The target is a TolB family protein from Deinococcus, and the sequence shown may be a single domain of it.

Target sequence: MPQRISLEALAALPTVSALNVSRGGDQVAFYADWTGRFELYTLNLKTREQRQVTDGQAPKAIRAGFVWATDDSRIFLSRDQDGDERQALFTLALASGEVTALQHAPQSMDYAVDAHPDGTRLLVNSTRGGQMNVQVYDLEKEERRPGRC

Starting minibinder sequence: SIMDLIREMEREGFSPETIKEVFDLAEELGIVDYKQLVELVINLAKKGYTAKEGVEYFAVIQQ

Structure prediction before any mutation:
């Protein structure tokens, strides 16, 4: 039986985007602006539990999708950092909601494409001056460097 | 277009009957974002879910 939707809920229908199924198939992650800004949510498919994972750390505008890490423990996302108009790479730890910057080349726009099956590498599209360049990012070396990329 | 989405589902191995059921159920449930619906249905099928389950999960997310 469909749930009744109030007039207020209809007027505030959420924008959902970038739906992405986890590697193990137990979760779906997505961006939604239900709180008035975009946050990342997960839906656990076995329990039907829906959880807001970020609280202000999701991209302000959705310009790209995100990528599940190979072991489903993290999500790699792109967002602007502090209004510098560049898309940088970040890792989101799903258990804590902690968002940590990955190192990237200055003056590039970086977008996560896919995580390698071995769990140690990330395929990245990088732009500089309008040219698209595909790079492989070593997650083990970069995971040990907190701070800005 | 809807035709591009149908072709994508056929390429992923869905039968014409299943494809019709997906769009019929989507219409019944008030789903209008067919592109994201089809993407979820395809990706969940790769994980062993039925097309019907995929549509129903999408409806839960949209609520």
């Amino acid at each position: 039986m469909p749930q009744r939707i109030s007039l207020e809920a209809l007027a505030a229908l959420p924008t959902v985007s970038a739906l992405n199924v986890s590697r193990g198939g137990d979760q779906v992650a997505f961006y939604a602006d239900w709180t008035g800004r975009f946050e990342l949510y997960t839906l656990n498919l076995k329990t039907r539990e829906q959880r807001q994972v970020t609280d202000g750390q999701a991209p302000k505008a959705i310009r790209a999708g995100f990528v599940w890490a190979t072991d489903d423990s993290r999500i790699f996302l792109s967002r602007d950092q502090d209004g510098d108009e560049r898309q940088a790479l970040f890792t989101l730890a799903l258990a804590s909601g902690e968002v940590t910057a990955l190192q990237h080349a200055p003056q590039s726009m970086d977008y996560a494409v896919d995580a390698h099956p071995d769990g140690t590498r990330l395929l990245v599209n990088s732009t500089r001056g309008g040219q698209m360049n595909v790079q492989v990012y070593d997650l083990e070396k970069e995971e040990r460097r907190p701070g800005r990329c | 277009s809807i035709m591009d989405l149908i072709r994508e589902m056929e390429r992923e191995g869905f039968s014409p009957e299943t494809i019709k059921e997906v769009f019929d159920l989507a219409e019944e449930l008030g789903i209008v974002d067919y592109k994201q619906l089809v993407e979820l249905v395809i990706n969940l099928a790769k994980k062993g879910y039925t097309a019907k389950e995929g549509v129903e999960y999408f409806a839960v997310i949209q609520q």

All structures and outcomes here are model predictions, and experiments could show something different.

## Variant 1: Y57S

The replacement Y57S ranks lower than the starting design, which remains the template. From helix 4 of the binder, Tyr57 lies against target Leu43, Leu45 and Arg48 and hydrogen-bonds to the Leu45 backbone. Serine only grazes these residues, and a new contact between binder Leu44 and target Leu45 does not compensate. Its side chain is probably too short to replace either the ring or the hydroxyl at its tip.

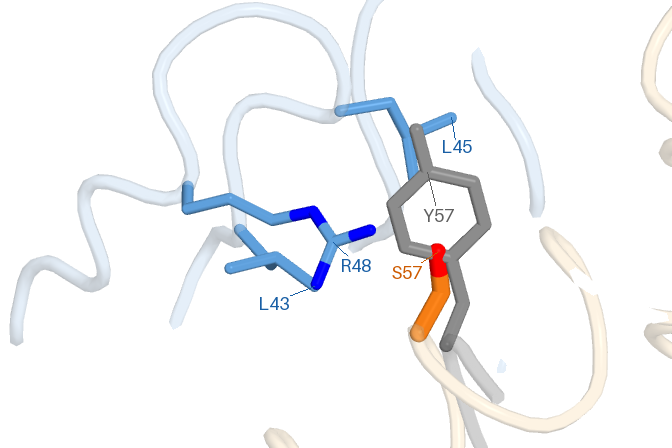
Y57S beside target Leu43, Leu45 and Arg48, with the old side chain in gray, the new one in orange and target residues in blue. Here and below, any dashes link polar atoms that lie close in one sampled model; the discussion ignores those that don't recur across predictions.

## Variant 2: M3I

With M3I, the design ranks about level with the template and is not carried forward. Neither methionine nor isoleucine at this helix 1 position makes lasting contact with the target, so the exchange of hydrophobic side chains appears to leave the interface alone.

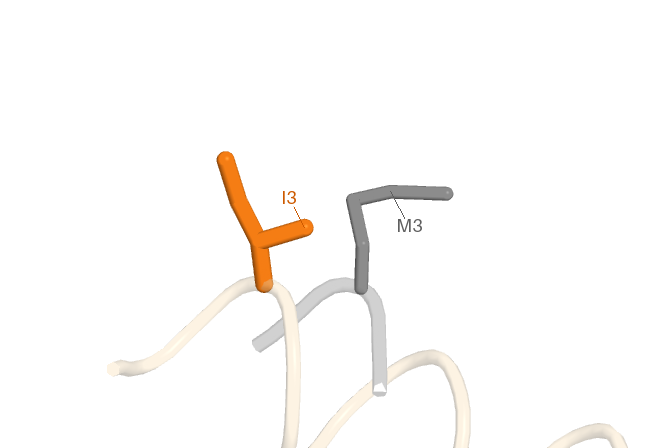
M3I, with no target residue near enough to be drawn.

## Variant 3: E27R and V60I

Combining E27R and V60I makes the design far more likely to bind, by the model, and this variant becomes the template. In binder helix 4, Val60 contacts target Leu43, whereas the longer Ile60 also reaches Arg48. Position 27, in helix 2, has no persistent target contact before or after its charge reversal. Added packing is a plausible source of the gain, but neither replacement is tested alone.

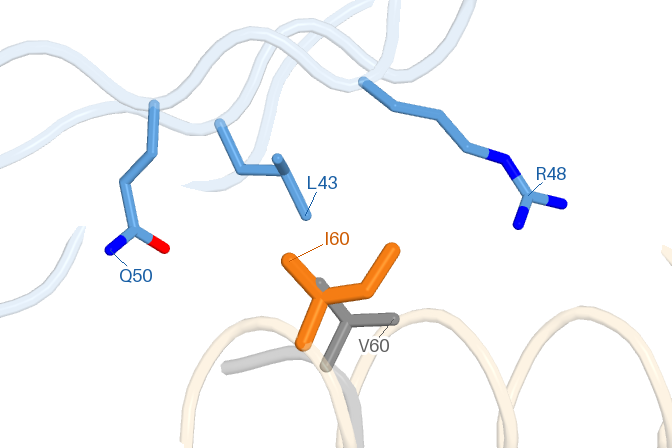
V60I with target Leu43, Arg48 and Gln50.

## Variant 4: Y49L and Y57I

The pair Y49L and Y57I is much inferior by the score and is discarded. In the template, binder Tyr49 extends from the loop between helices 3 and 4 to pack against target Leu45 and hydrogen-bond to the Gly25 backbone. The replacements remove its ring and hydroxyl along with those of Tyr57. The model finds no reliable placement for the variant, suggesting that aliphatic side chains cannot stand in for both tyrosines.

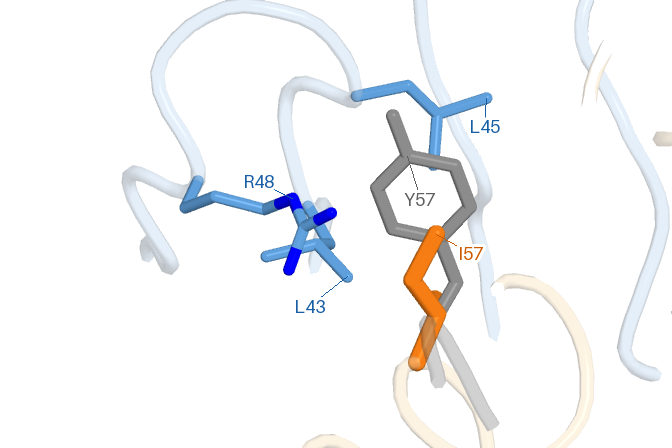
Y57I with target Leu43, Leu45 and Arg48.

## Variant 5: K47T and I61F

Together, K47T and I61F rank far below the template, which is retained. Binder Lys47, in helix 3, contacts target Val21 and Gly25 and hydrogen-bonds to the Arg23 backbone. Ile61, in helix 4, fits against a hydrophobic patch of target Val16, Val28, Phe30 and Leu43. Threonine may lack the reach and phenylalanine may crowd the patch, but the variant's position on the target is too uncertain to tell.

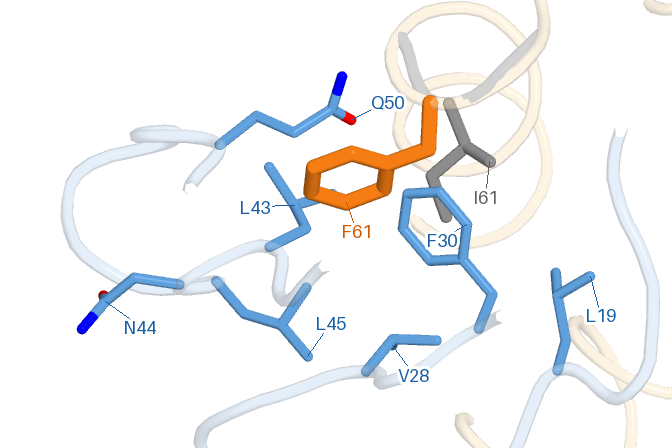
I61F overlaid on the template's pose, near target Leu19, Val28, Phe30 and Leu43.

## Variant 6: L29Y and Y57L

A variant carrying L29Y and Y57L is much less likely to bind, by the model, and is set aside. No dependable complex emerges. Binder Leu29, in helix 2, has no regular target contact to lose, while leucine at 57 cannot make the tyrosine's side-chain hydrogen bond to target Leu45. Position 57 is therefore the more obvious suspect, although Tyr29 could disturb the binder's own fold.

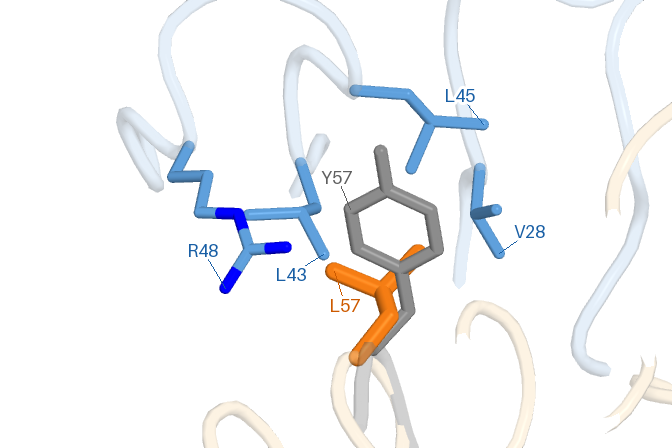
Y57L overlaid on the template's pose, near target Val28, Leu43, Leu45 and Arg48.

## Variant 7: I60T

On its own, I60T ranks far lower, and the template keeps Ile60. The isoleucine rests on target Leu43 and Arg48, whereas the threonine variant cannot be placed with confidence. Threonine is similarly branched but smaller and polar, so this position seems to need a nonpolar surface.

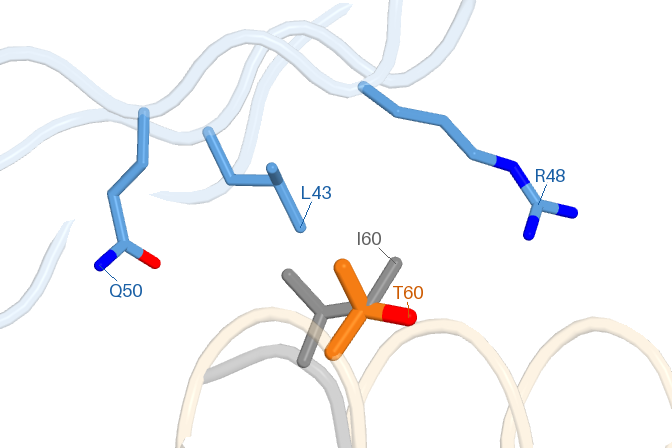
I60T overlaid on the template's pose, near target Leu43, Arg48 and Gln50.

## Variant 8: Y49S and I61R

Introducing Y49S and I61R gives a design that is far inferior by the score, leaving the template unchanged. Its arrangement on the target is unresolved. Serine is probably too short to make the contacts of binder Tyr49 with target Gly25 and Leu45, and arginine would bring a charge into the hydrophobic patch occupied by Ile61. Either could account for the loss.

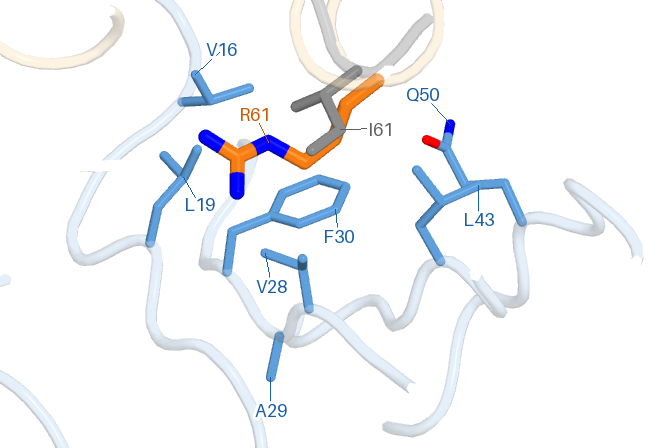
I61R overlaid on the template's pose, near target Val16, Leu19, Val28, Phe30 and Leu43.

## Variant 9: Y57D

The Y57D variant is less likely to bind, by the model, and is not adopted. Asp57 still touches target Leu43 and Leu45 and forms a salt bridge with Arg48, but the hydrogen bond to the Leu45 backbone disappears. Elsewhere, binder Leu44 gains contact with target Leu45, binder Tyr49 hydrogen-bonds to target Lys46, and binder Ile60 loses target Leu43. The new charge pair and other gains apparently do not make up for the tyrosine's size and reach.

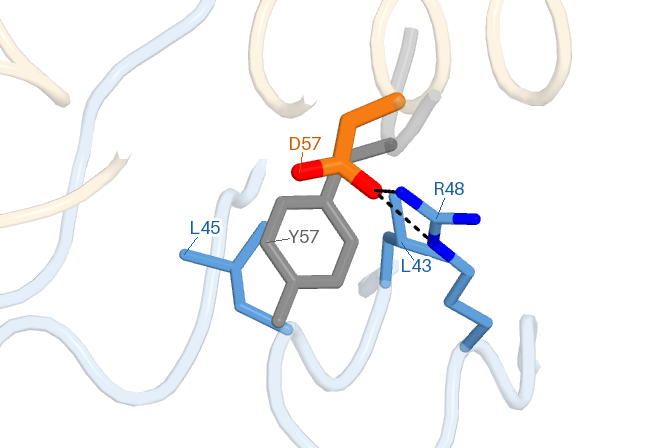
Y57D with target Leu43, Leu45 and Arg48.

## Variant 10: Q36E and I61W

With Q36E and I61W, the design ranks much lower and the template stands. Binder Gln36, in helix 3, hydrogen-bonds to the backbone of target Val16, and glutamate lacks its amide donor. Tryptophan is much bulkier than Ile61 and may not fit the hydrophobic patch. The model settles on no convincing complex, and the two effects cannot be separated.

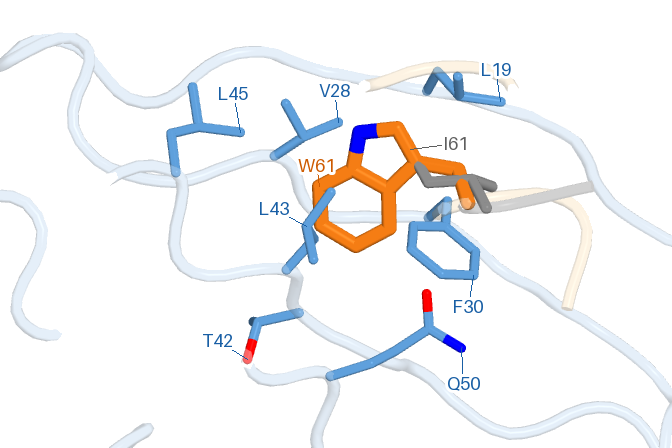
I61W overlaid on the template's pose, near target Leu19, Val28, Phe30 and Leu43.

## Variant 11: F58Y and I61V

The replacements F58Y and I61V are far inferior by the score and are both dropped. In binder helix 4, Tyr58 preserves the contact of Phe58 with target Leu19. Val61 retains target Val16 and Phe30 and picks up Leu19, but no longer reaches Val28 or Leu43. This suggests that valine underfills the patch, though the added hydroxyl at 58 may also contribute.

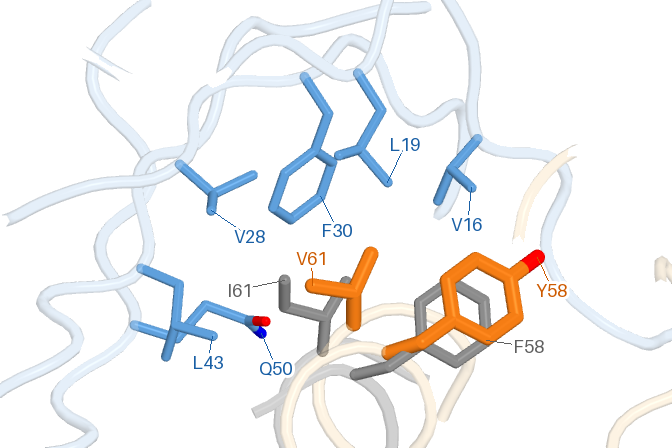
I61V and F58Y with target Val16, Leu19, Val28, Phe30 and Leu43.

## Variant 12: A45S and G54A

Pairing A45S with G54A yields a variant that ranks lower and is not kept. These binder positions, in helices 3 and 4 respectively, make no sustained target contact in either design. A salt bridge between binder Glu56 and target Arg48 is lost, perhaps through a small shift of the helices, but the contacts offer no direct explanation.

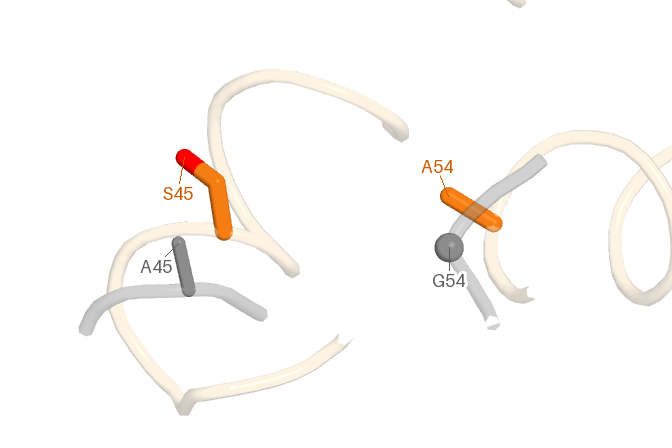
A45S and G54A, with no target residue within drawing range.

## Variant 13: K47P

By the model, K47P leaves the binder far less likely to bind, so Lys47 stays in the template. Proline keeps the contact with target Gly25 but loses Val21 and the hydrogen bond to the Arg23 backbone. Binder Gln36 gains a contact with target Leu19. The loss of lysine's long, hydrogen-bonding side chain probably matters most, and proline may also distort helix 3.

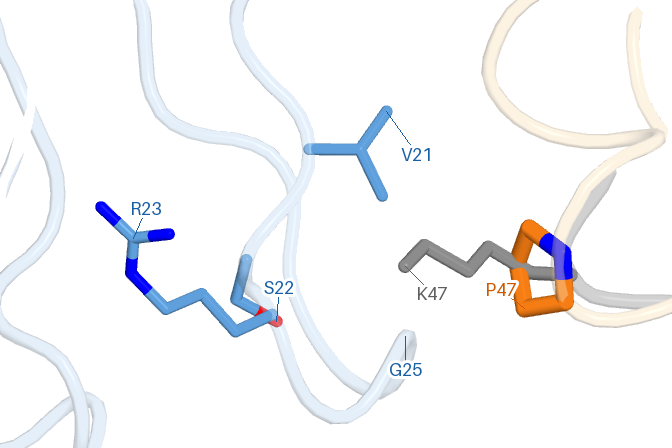
K47P with target Val21, Ser22, Arg23 and Gly25.

## Variant 14: Y49M

The single replacement Y49M ranks far below the template and is rejected. The model cannot position this variant reliably. Methionine could in principle pack against target Leu45, but it has neither the rigid ring of Tyr49 nor a hydroxyl for the Gly25 backbone. Hydrophobicity alone appears insufficient in this binder loop.

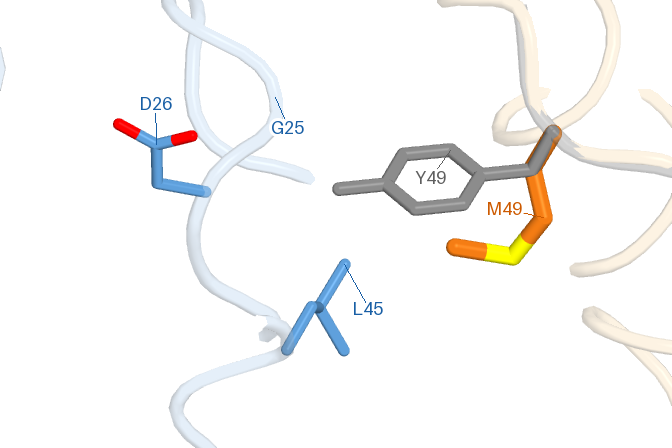
Y49M overlaid on the template's pose, near target Gly25, Asp26 and Leu45.

## Variant 15: N43Q

The N43Q variant is superior by the score and becomes the template, carrying E27R and V60I with it. In binder helix 3, Asn43 only brushes target Val21. Gln43 packs against Val21 and hydrogen-bonds to the backbones of both Leu19 and Val21, so one extra methylene seems to bring the amide within reach of this target loop.

Binder Lys47 also gains packing against target Arg23, and binder Gln36 trades its hydrogen bond to target Val16 for contact with Leu19. The salt bridge from binder Glu56 to target Arg48 disappears, which suggests it is dispensable.

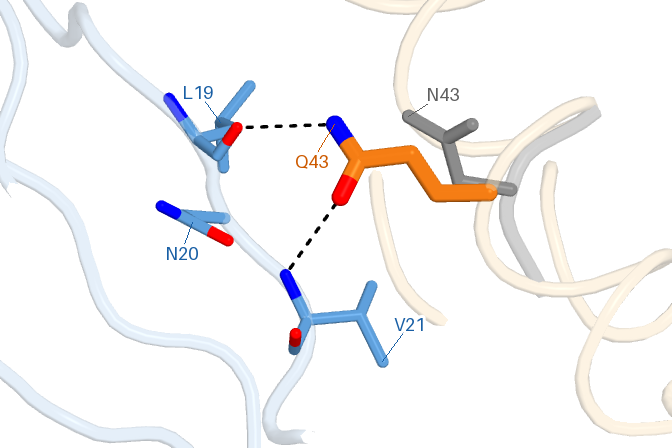
N43Q with target Leu19, Asn20 and Val21.

## Variant 16: K47E

Made on the new template, K47E is far inferior by the score and is not retained. Like proline, Glu47 contacts only target Gly25, giving up the packing against Val21 and Arg23 and the hydrogen bond to the Arg23 backbone. A carboxylate cannot donate to a backbone carbonyl as lysine can, and the shorter side chain probably covers less of the loop.

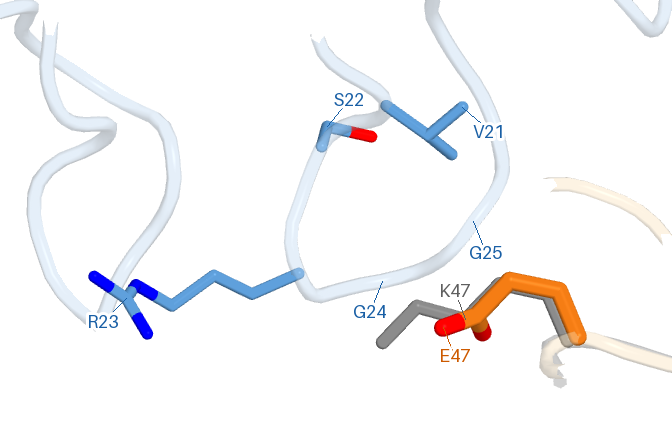
K47E with target Val21, Ser22, Arg23, Gly24 and Gly25.

## Variant 17: Y49M and I61E

When Y49M is combined with I61E, the design is much less likely to bind, by the model, and the template is kept. The binder takes up a different pose. Met49 now lies against target Leu7, Leu19 and Val21, with a main-chain hydrogen bond to Leu19. Glu61 leaves the hydrophobic patch, pairing with target Arg48 while approaching the like-charged Glu8. These contacts probably reflect the loss of two anchors rather than a useful alternative interface.

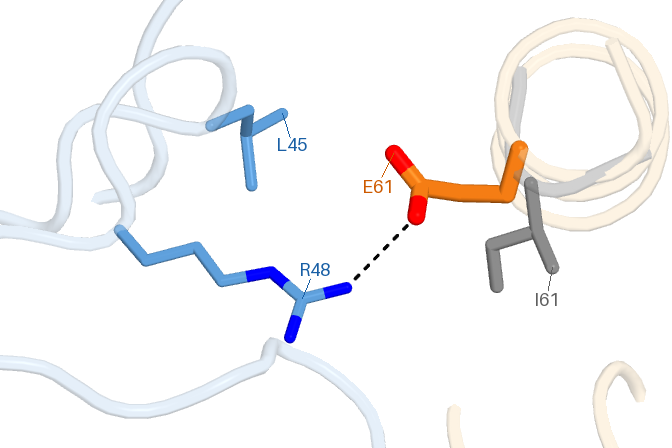
I61E near target Leu45 and Arg48, with the template binder overlaid on the new pose.

## Variant 18: Y49G and I61V

The combination of Y49G and I61V ranks far lower and is discarded, with no trustworthy pose predicted. Glycine removes the side chain that links the binder loop to target Gly25 and Leu45. Valine shortens a residue that, in this template, touches target Val16, Leu19, Val28, Phe30 and Leu43. Both plausibly contribute, in unknown proportions.

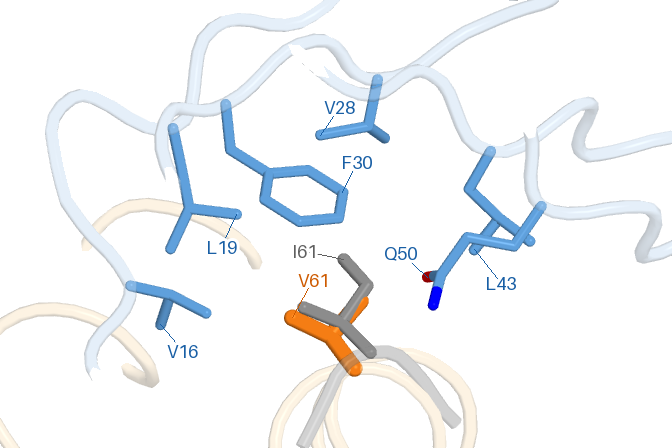
I61V overlaid on the template's pose, near target Val16, Leu19, Val28, Phe30 and Leu43.

## Variant 19: L40I

With L40I, the design is inferior by the score, and the template keeps Leu40. In binder helix 3, Ile40 maintains the contact with target Val28 and adds Leu19. However, binder Gln36 loses target Leu19 and binder Lys47 loses target Val21. Branching closer to the backbone may shift how the helix sits, so that a local gain costs contacts on either side.

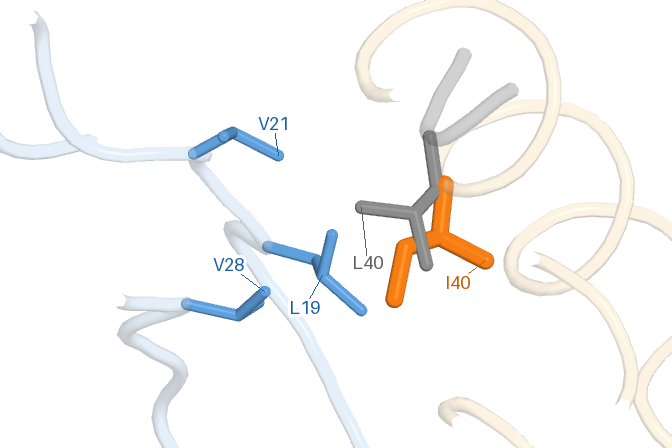
L40I with target Leu19, Val21 and Val28.

## The resulting design and what the target favors

The best design overall is variant 15, which carries E27R, N43Q and V60I. It ranks far higher than the starting design, and its interface is predicted with confidence.

Final sequence: SIMDLIREMEREGFSPETIKEVFDLARELGIVDYKQLVELVIQLAKKGYTAKEGVEYFAIIQQ

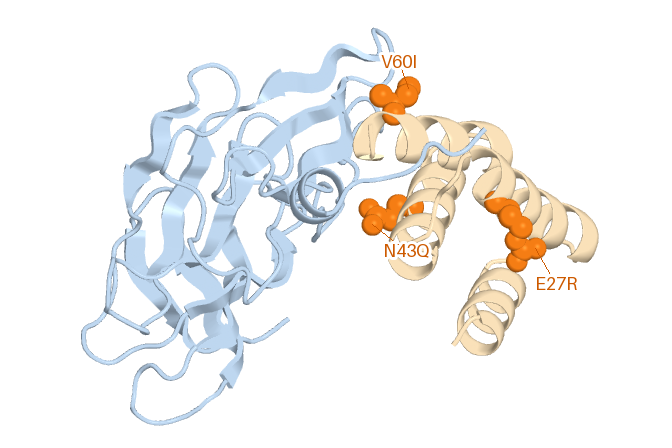
The final complex, with the target in pale blue, the binder in pale orange and side chains that differ from the start as orange spheres.

The predictions favor closely fitted nonpolar side chains from binder helix 4. Ile61 covers target Val16, Leu19, Val28, Phe30 and Leu43, with Phe58 on Leu19 and Ile60 on Leu43 and Arg48. Every variant with a smaller, aromatic or charged residue at 61 ranks far lower, although each carries a second replacement. At 60, polar threonine is strongly disfavored even alone.

The predictions also favor side chains long enough to hydrogen-bond to the target's loop backbone: Gln43 to target Leu19 and Val21, Lys47 to Arg23, Tyr49 to Gly25 and Tyr57 to Leu45. Each also packs against the target. Along helix 3, binder Gln36, Leu40 and Leu44 complete the interface against target Leu19, Val28 and Val21, respectively, with leucine preferred to isoleucine at 40.

By the model, the changes to avoid are removing either tyrosine, placing proline or glutamate at 47, and giving up packing and a backbone hydrogen bond for a salt bridge to target Arg48.